The starting design was a 92-residue minibinder that lay against a largely helical face of its target, a DUF465 domain-containing protein from Alphaproteobacteria. All structures and outcomes described here were computed, and none was confirmed by experiment.

Target sequence: MEDKKSLMKRLKELSAEHRALDDEIARVTEDGSFSQLEMQRLKKRKLAIKDNILKIENSLLPDIIA

Starting design: SEVEFVVRKWMELLEIIMILFSDYSDNEIKRMIRKFRRRFEEKDPGLALSDRKFNKIENFIISLVRKLYNGELSEDNARREFRNFLRGLLSQ

Predicted structure:
Amino acid sequence: MEDKKSLMKRLKELSAEHRALDDEIARVTEDGSFSQLEMQRLKKRKLAIKDNILKIENSLLPDIIA
Amino acid sequence: SEVEFVVRKWMELLEIIMILFSDYSDNEIKRMIRKFRRRFEEKDPGLALSDRKFNKIENFIISLVRKLYNGELSEDNARREFRNFLRGLLSQ
Repeated sequence: MEDKKSLMKRLKELSAEHRALDDEIARVTEDGSFSQLEMQRLKKRKLAIKDNILKIENSLLPDIIA
Repeated sequence: SEVEFVVRKWMELLEIIMILFSDYSDNEIKRMIRKFRRRFEEKDPGLALSDRKFNKIENFIISLVRKLYNGELSEDNARREFRNFLRGLLSQ
């Protein structure tokens, strides 16, 4: 069972990772030296993190409304 | 007081929004705000806000988010501005 503080901490960590992936994708796009397979892997990771963010958001809203 | 309880709950929502605003579109933020409104009204029907007041709150949050995204507003100032806005709106 995760409490509100734990969920907020996880949310901050996932949001930071999602933003870091945005930066990495931008660098790979500008660099031009990375394979398209590497780009697809980064984009898939970004989508997986967004899905987890959405799940935590859904869990947090009931906890806010006590 | 009822006003301060409602203010506190909306401030809790703002904390989540400030974590997520760089990852969410305006529409995703609005969906979250509307979900919060629905859940709040289910739990405390006597504290439900009129559509007019809700729309003002929603628009204010979107304005704060845009300023936060552009680096035009700090998180501390966003908290101060939103709390002051809510107290003014909900005390009428």

The binder's first helix met target Met8, Leu11 and Ile64, and the following loop sat beside target Ser15, His18 and Lys50. Its second helix ran along the target from Lys50 to Ile65. Each round introduced mutations into the running best, initially the starting design.

In round 1, with S22G, the binder was predicted to bind about as readily as before. Loop residue Ser22 had hydrogen-bonded to target Arg19, which glycine only grazed. That bond apparently contributed little, and the starting design was retained.

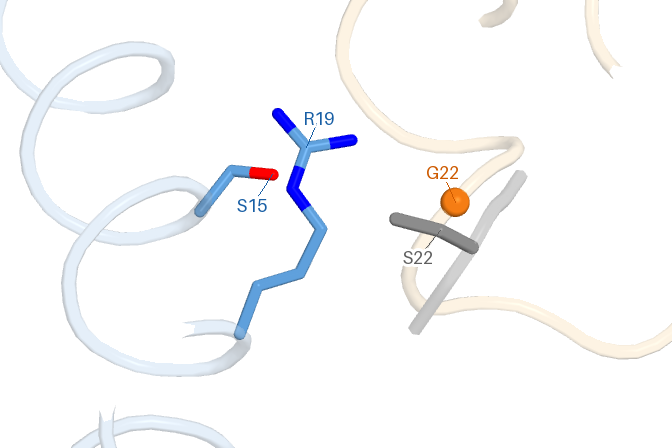
S22G with target Ser15 and Arg19, showing the old side chain in gray, the new in orange and target residues in blue. Throughout, dashed lines are the polar contacts of just the one model drawn; the discussion ignores those that don't recur across predictions.

In round 2, the I19A/Y24F variant's predicted grip was looser than before. Binder Ile19 had rested on target Met8, Leu11 and Lys12, while Tyr24 lay against target Lys50, Ile53 and Leu54 and hydrogen-bonded to Glu57. The pair removed nonpolar bulk and a hydroxyl, either of which could have mattered. The variant could not be placed reliably and was dropped.

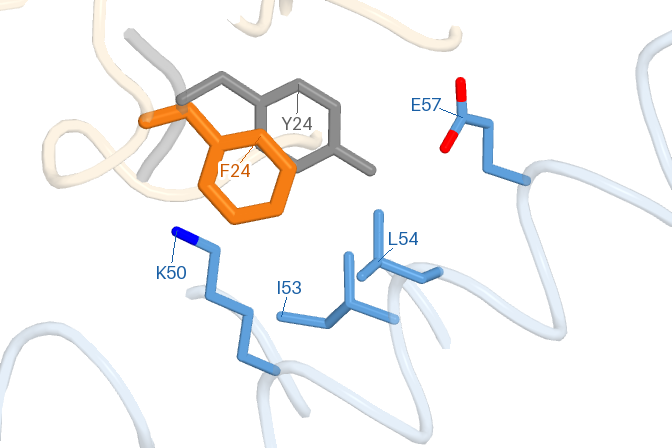
Y24F with target Lys50, Ile53, Leu54 and Glu57.

Carrying E12D and K35G in round 3, the binder formed a weaker modelled interaction than the running best. Its Glu12 had made a salt bridge with target Lys4, and its Lys35 had hydrogen-bonded to target Asn58 and touched Leu61. Aspartate has less reach and glycine tends to destabilize helices, but no dependable structure was available to support either explanation. Neither mutation was kept.

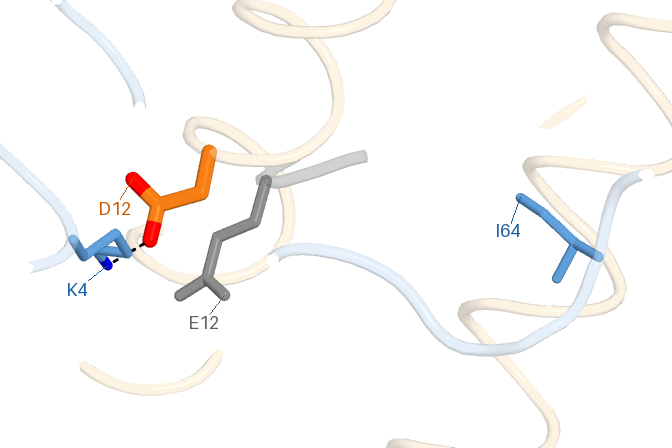
E12D with target Lys4 and Ile64.

In round 4, with I19Y and M32H, the binder was expected to bind less readily. Both mutations put more polar rings in place of nonpolar side chains, Ile19 beside target Met8 and Leu11, and Met32 against target Glu57 and Leu61. The new binding geometry was too uncertain to explain the loss, and the pair was set aside.

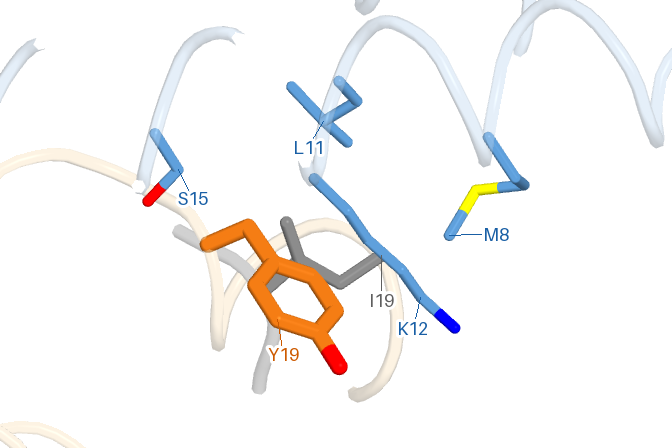
I19Y with target Met8, Leu11, Lys12 and Ser15.

In round 5, the D23V variant's predicted grip was far tighter than before. Asp23, in the binder's loop, had hydrogen-bonded to target Ser15 and His18 and, through its backbone, to Lys50, but it also lay near the like charge of target Asp22. Valine instead nestled among target Ser15, His18, Lys50 and Ile53. Better packing and relief of repulsion probably outweighed the lost bonds. This variant became the running best.

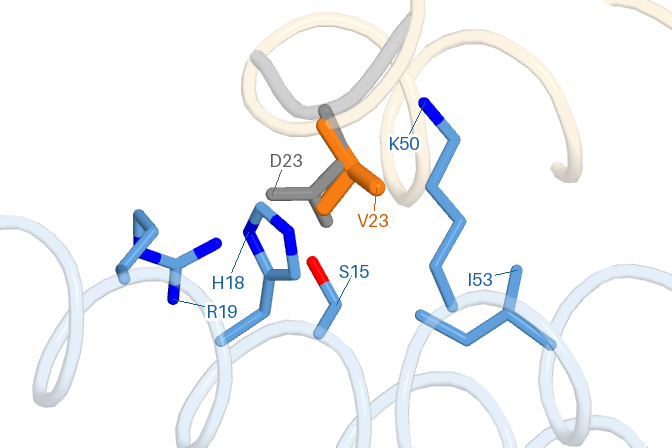
D23V with target Ser15, His18, Arg19, Lys50 and Ile53.

Carrying V23S in round 6, the binder formed a weaker computed interaction than the running best. Serine restored the hydrogen bonds that aspartate had made but gave up packing against target Lys50 and Ile53. Because serine is also uncharged, this suggested that valine did more than remove a repulsion. Val23 stayed.

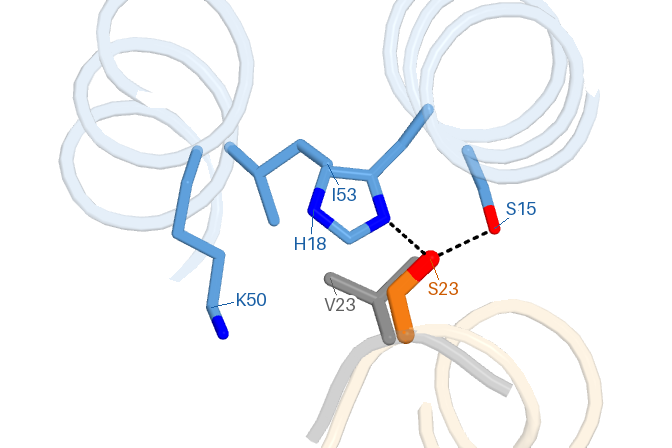
V23S with target Ser15, His18, Lys50 and Ile53.

In round 7, with M32R, the binder was predicted to bind far less readily. Arginine formed a salt bridge with target Glu57 but abandoned methionine's contact with target Leu61. Binder Tyr24 also came away from target Ile53 and Leu54, although binder Lys9 and Leu20 gained contacts. The charge pair seemed a poor exchange for the nonpolar packing, and Met32 was retained.

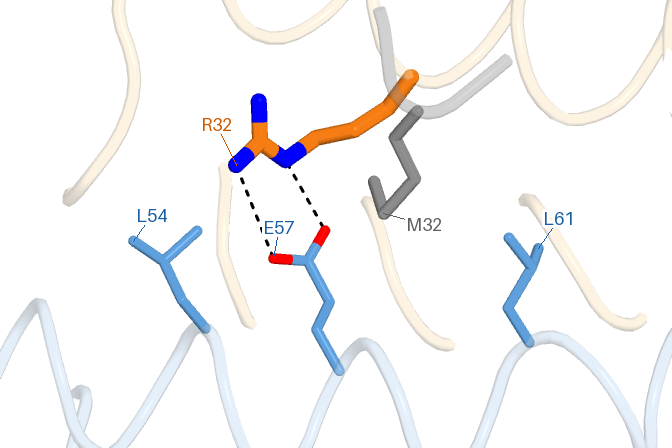
M32R with target Leu54, Glu57 and Leu61.

In round 8, the I16W variant's modelled grip was much looser than before. Ile16, on the binder's first helix, had fitted against target Met8, Leu60 and Ile64. Tryptophan additionally reached target Leu11, Ile56 and Glu57, but binder Leu13 lost target Ile64 and binder Met32 lost target Leu61. The large ring may have wedged its neighbors away, and it was not kept.

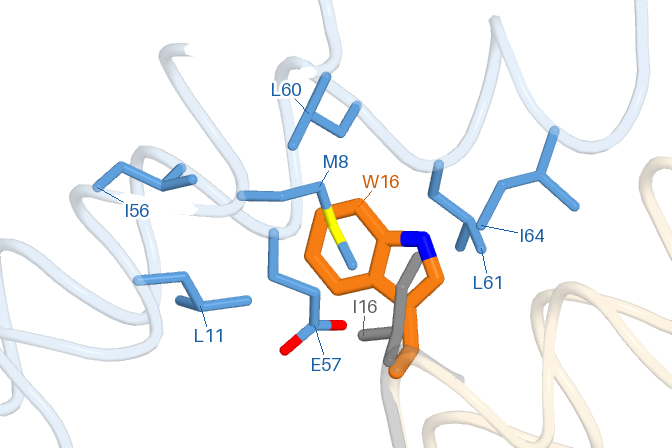
I16W with target Met8, Leu11, Ile56, Glu57, Leu60, Leu61 and Ile64.

Carrying K43F in round 9, the binder formed a predicted interaction that roughly matched that of the running best. Phenylalanine leaned on target Ile65 as lysine had, while binder Phe40 replaced binder Arg39 against the same residue. The exchange appeared neutral, and Lys43 remained.

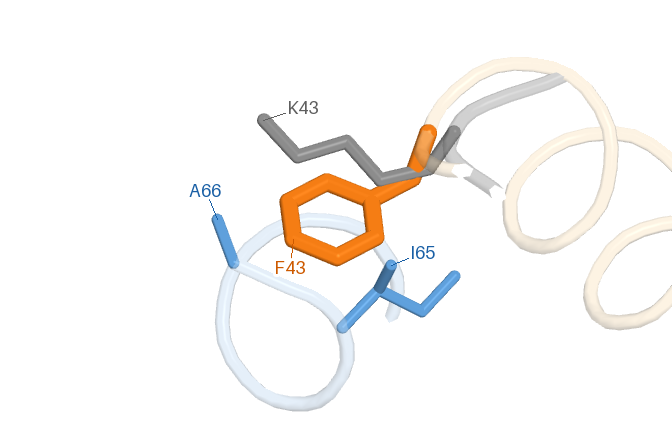
K43F with target Ile65 and Ala66.

In round 10, with I19W and R31E, the binder was expected to bind much less readily. Trp19 kept isoleucine's partners, but binder Ile16 lost target Met8, and binder Leu13 and Phe36 lost target Ile64. Reversing the charge of Arg31 removed its salt bridge to target Glu57. Crowding, the lost bridge or both could have been responsible, and the pair was discarded.

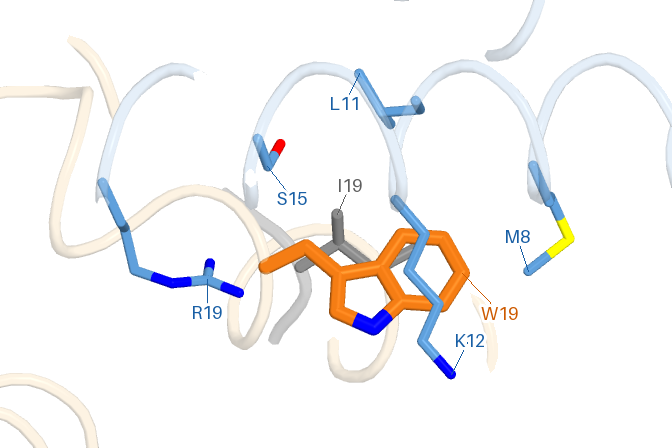
I19W with target Met8, Leu11, Lys12, Ser15 and Arg19.

In round 11, the L13F/R31W variant's computed grip was far looser than that of the running best. Phe13 touched target Leu61 where leucine had touched Ile64, and binder Met32 lost its own contact with Leu61. Trp31 gave up the salt bridge to target Glu57 and found no lasting partner. The two effects could not be separated, and neither mutation was retained.

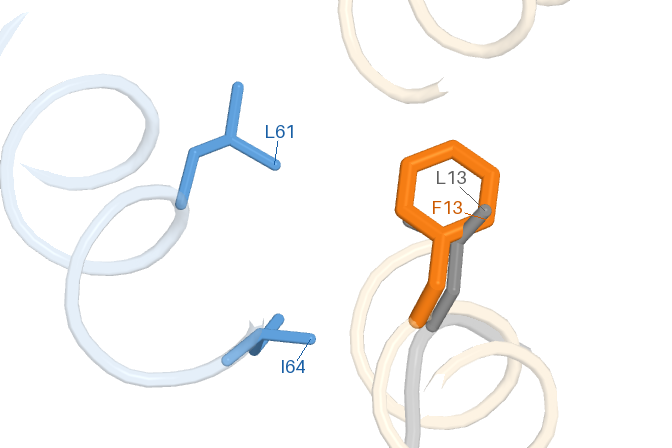
L13F with target Leu61 and Ile64.

Carrying E12W and K35F in round 12, the binder formed a weaker predicted interaction than the running best. Trp12 still lay against target Lys4 and Ile64, and Phe35 against target Leu61. However, the salt bridges to target Lys4 and Glu57 and the hydrogen bond to Asn58 were gone. Aromatic packing apparently did not compensate, and the pair was dropped.

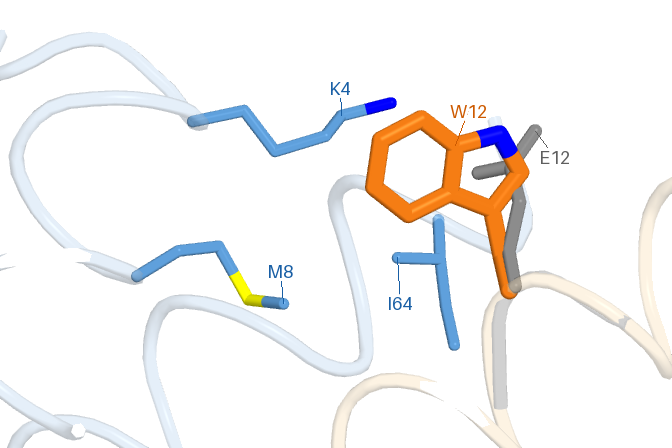
E12W with target Lys4, Met8 and Ile64.

In round 13, with E12K and E28F, the binder was predicted to bind far less readily. Its Glu12 and Glu28 had paired with target Lys4 and Lys50, respectively. Removing both acids and putting a positive charge near target Lys4 plausibly spoiled the charge match, although no trustworthy arrangement of the complex emerged. Both glutamates stayed.

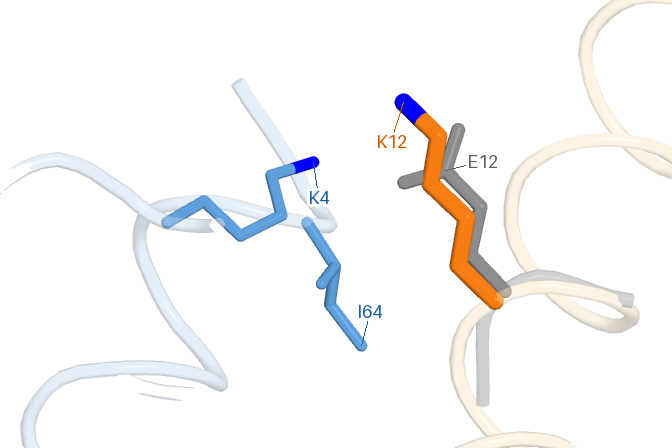
E12K with target Lys4 and Ile64.

In round 14, the E28S/M32K variant's modelled grip was looser than that of the running best. Ser28 lost the salt bridge to target Lys50. Lys32 left target Leu61 and paired with target Glu57, while binder Arg31 lost its bridge to that residue. The new charge pair thus seemed only to replace an existing one, and the variant was set aside.

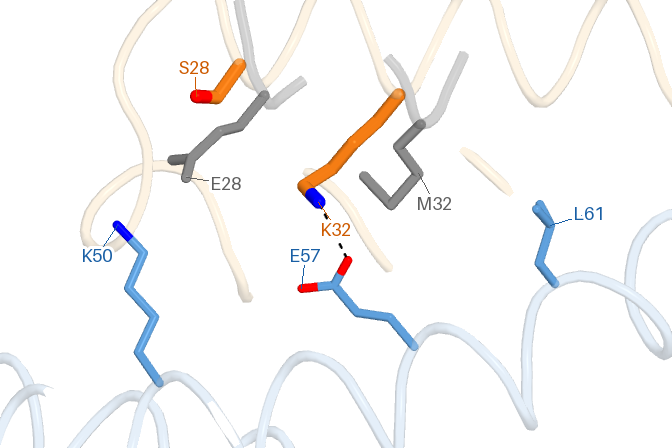
M32K and E28S with target Lys50, Glu57 and Leu61.

Carrying F21V and D44Y in round 15, the binder formed a stronger predicted interaction than the running best. Binder position 21 made no sustained contact with the target before or after. Asp44 had made none either, but Tyr44 reached from its loop to hydrogen-bond with the backbone of target Ile65 and Ala66. This hold on the end of the target chain offered a plausible explanation, although an indirect effect of F21V could not be excluded. Both mutations joined D23V in the running best.

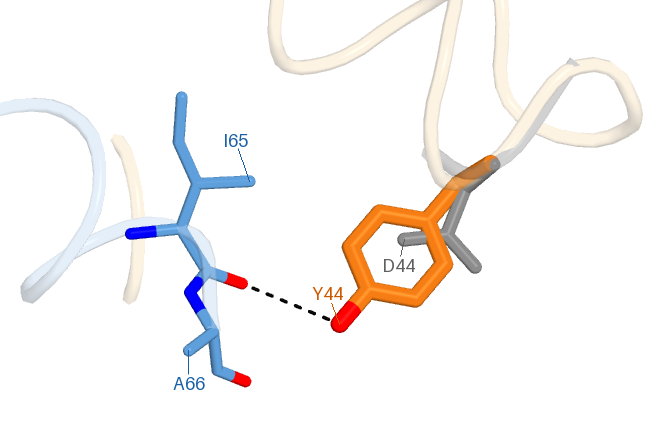
D44Y with target Ile65 and Ala66.

In round 16, with E15M and I19E, the binder was expected to bind much less readily. Glu15 had only brushed target Met8, and methionine found no steady partner. Glu19 formed a salt bridge with target Lys12 but lost isoleucine's packing against target Leu11. The binder shifted, its Glu12 leaving target Lys4 and Ile64 for Pro62. A charge on this largely nonpolar patch may have driven the movement, but I19E was not tested alone. Neither mutation was kept.

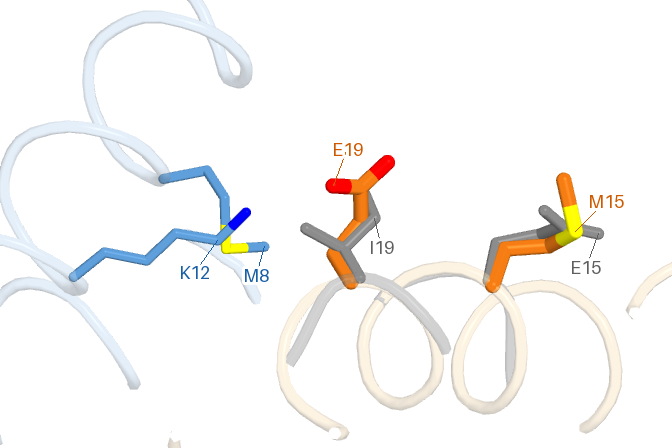
I19E and E15M with target Met8 and Lys12, the old binder laid onto the new pose.

In round 17, the V23H variant's predicted grip was far looser than that of the running best. Histidine hydrogen-bonded to target Ser15 and His18 and still touched Ile53, but no longer packed against Lys50. Binder Arg31 and Lys35 both lost their salt bridges to target Glu57. As with aspartate and serine, hydrogen bonding here seemed no substitute for a compact nonpolar fit, and valine was retained.

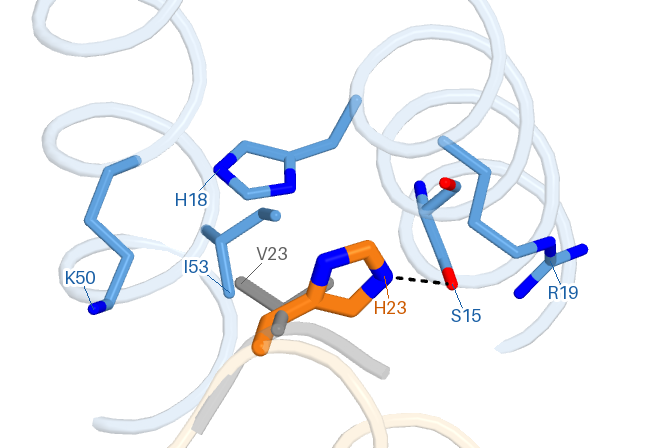
V23H with target Ser15, His18, Arg19, Lys50 and Ile53.

Carrying F36K in round 18, the binder formed a weaker computed interaction than the running best. Phe36 had covered target Ile64 and Ile65, whereas lysine reached only Ile65. Binder Leu13 also lost target Ile64, and the salt bridges to target Glu57 broke. The ring probably helped seat both helices against this nonpolar stretch, and Phe36 stayed.

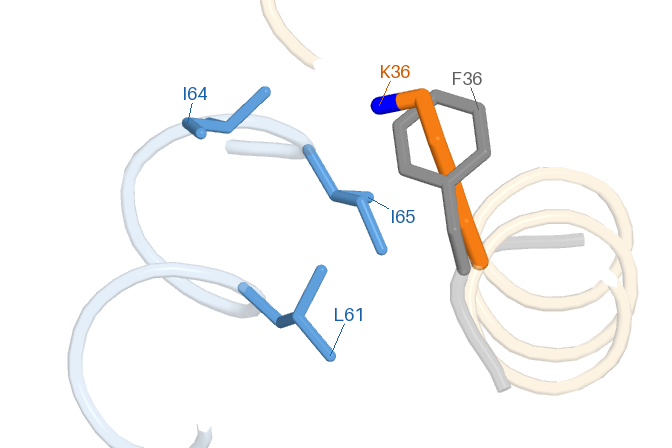
F36K with target Leu61, Ile64 and Ile65.

The best design overall was that of round 15, carrying F21V, D23V and D44Y. It was predicted to bind far more strongly than the starting design, and its interface was modelled with confidence.

Final design: SEVEFVVRKWMELLEIIMILVSVYSDNEIKRMIRKFRRRFEEKYPGLALSDRKFNKIENFIISLVRKLYNGELSEDNARREFRNFLRGLLSQ

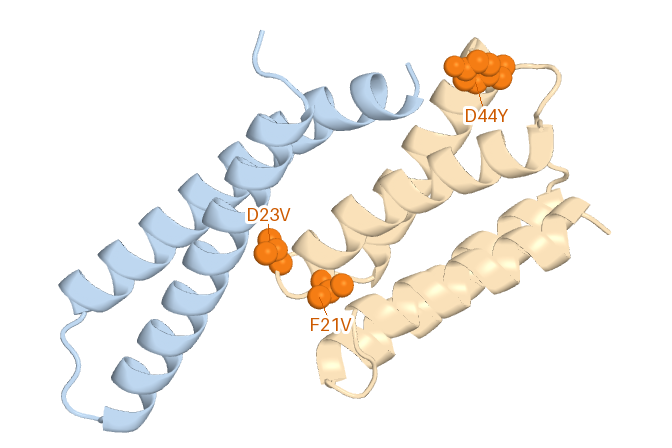
The whole final complex, with the target in pale blue, the binder in pale orange and side chains that differ from the start as orange spheres.

Taken together, the predictions favored a compact nonpolar side chain at binder position 23, facing target Ser15, His18, Lys50 and Ile53, where valine outranked aspartate, serine and histidine. They also favored nonpolar packing from binder Ile16, Met32 and Phe36 over target Met8, Leu60, Leu61, Ile64 and Ile65. Binder positions 22 and 43 tolerated the one substitution tried at each.

On the less direct evidence of paired mutations, the predictions favored keeping binder Ile19 and Tyr24, acids at positions 12 and 28 opposite target Lys4 and Lys50, and bases at positions 31 and 35 beside target Glu57. Binder Tyr44, bonded to the target's terminal backbone, was favored in combination with Val21. The changes they disfavored were oversized rings on the first helix's contact face, loss of the matched charges, and new hydrogen bonds or salt bridges gained at the expense of nonpolar packing.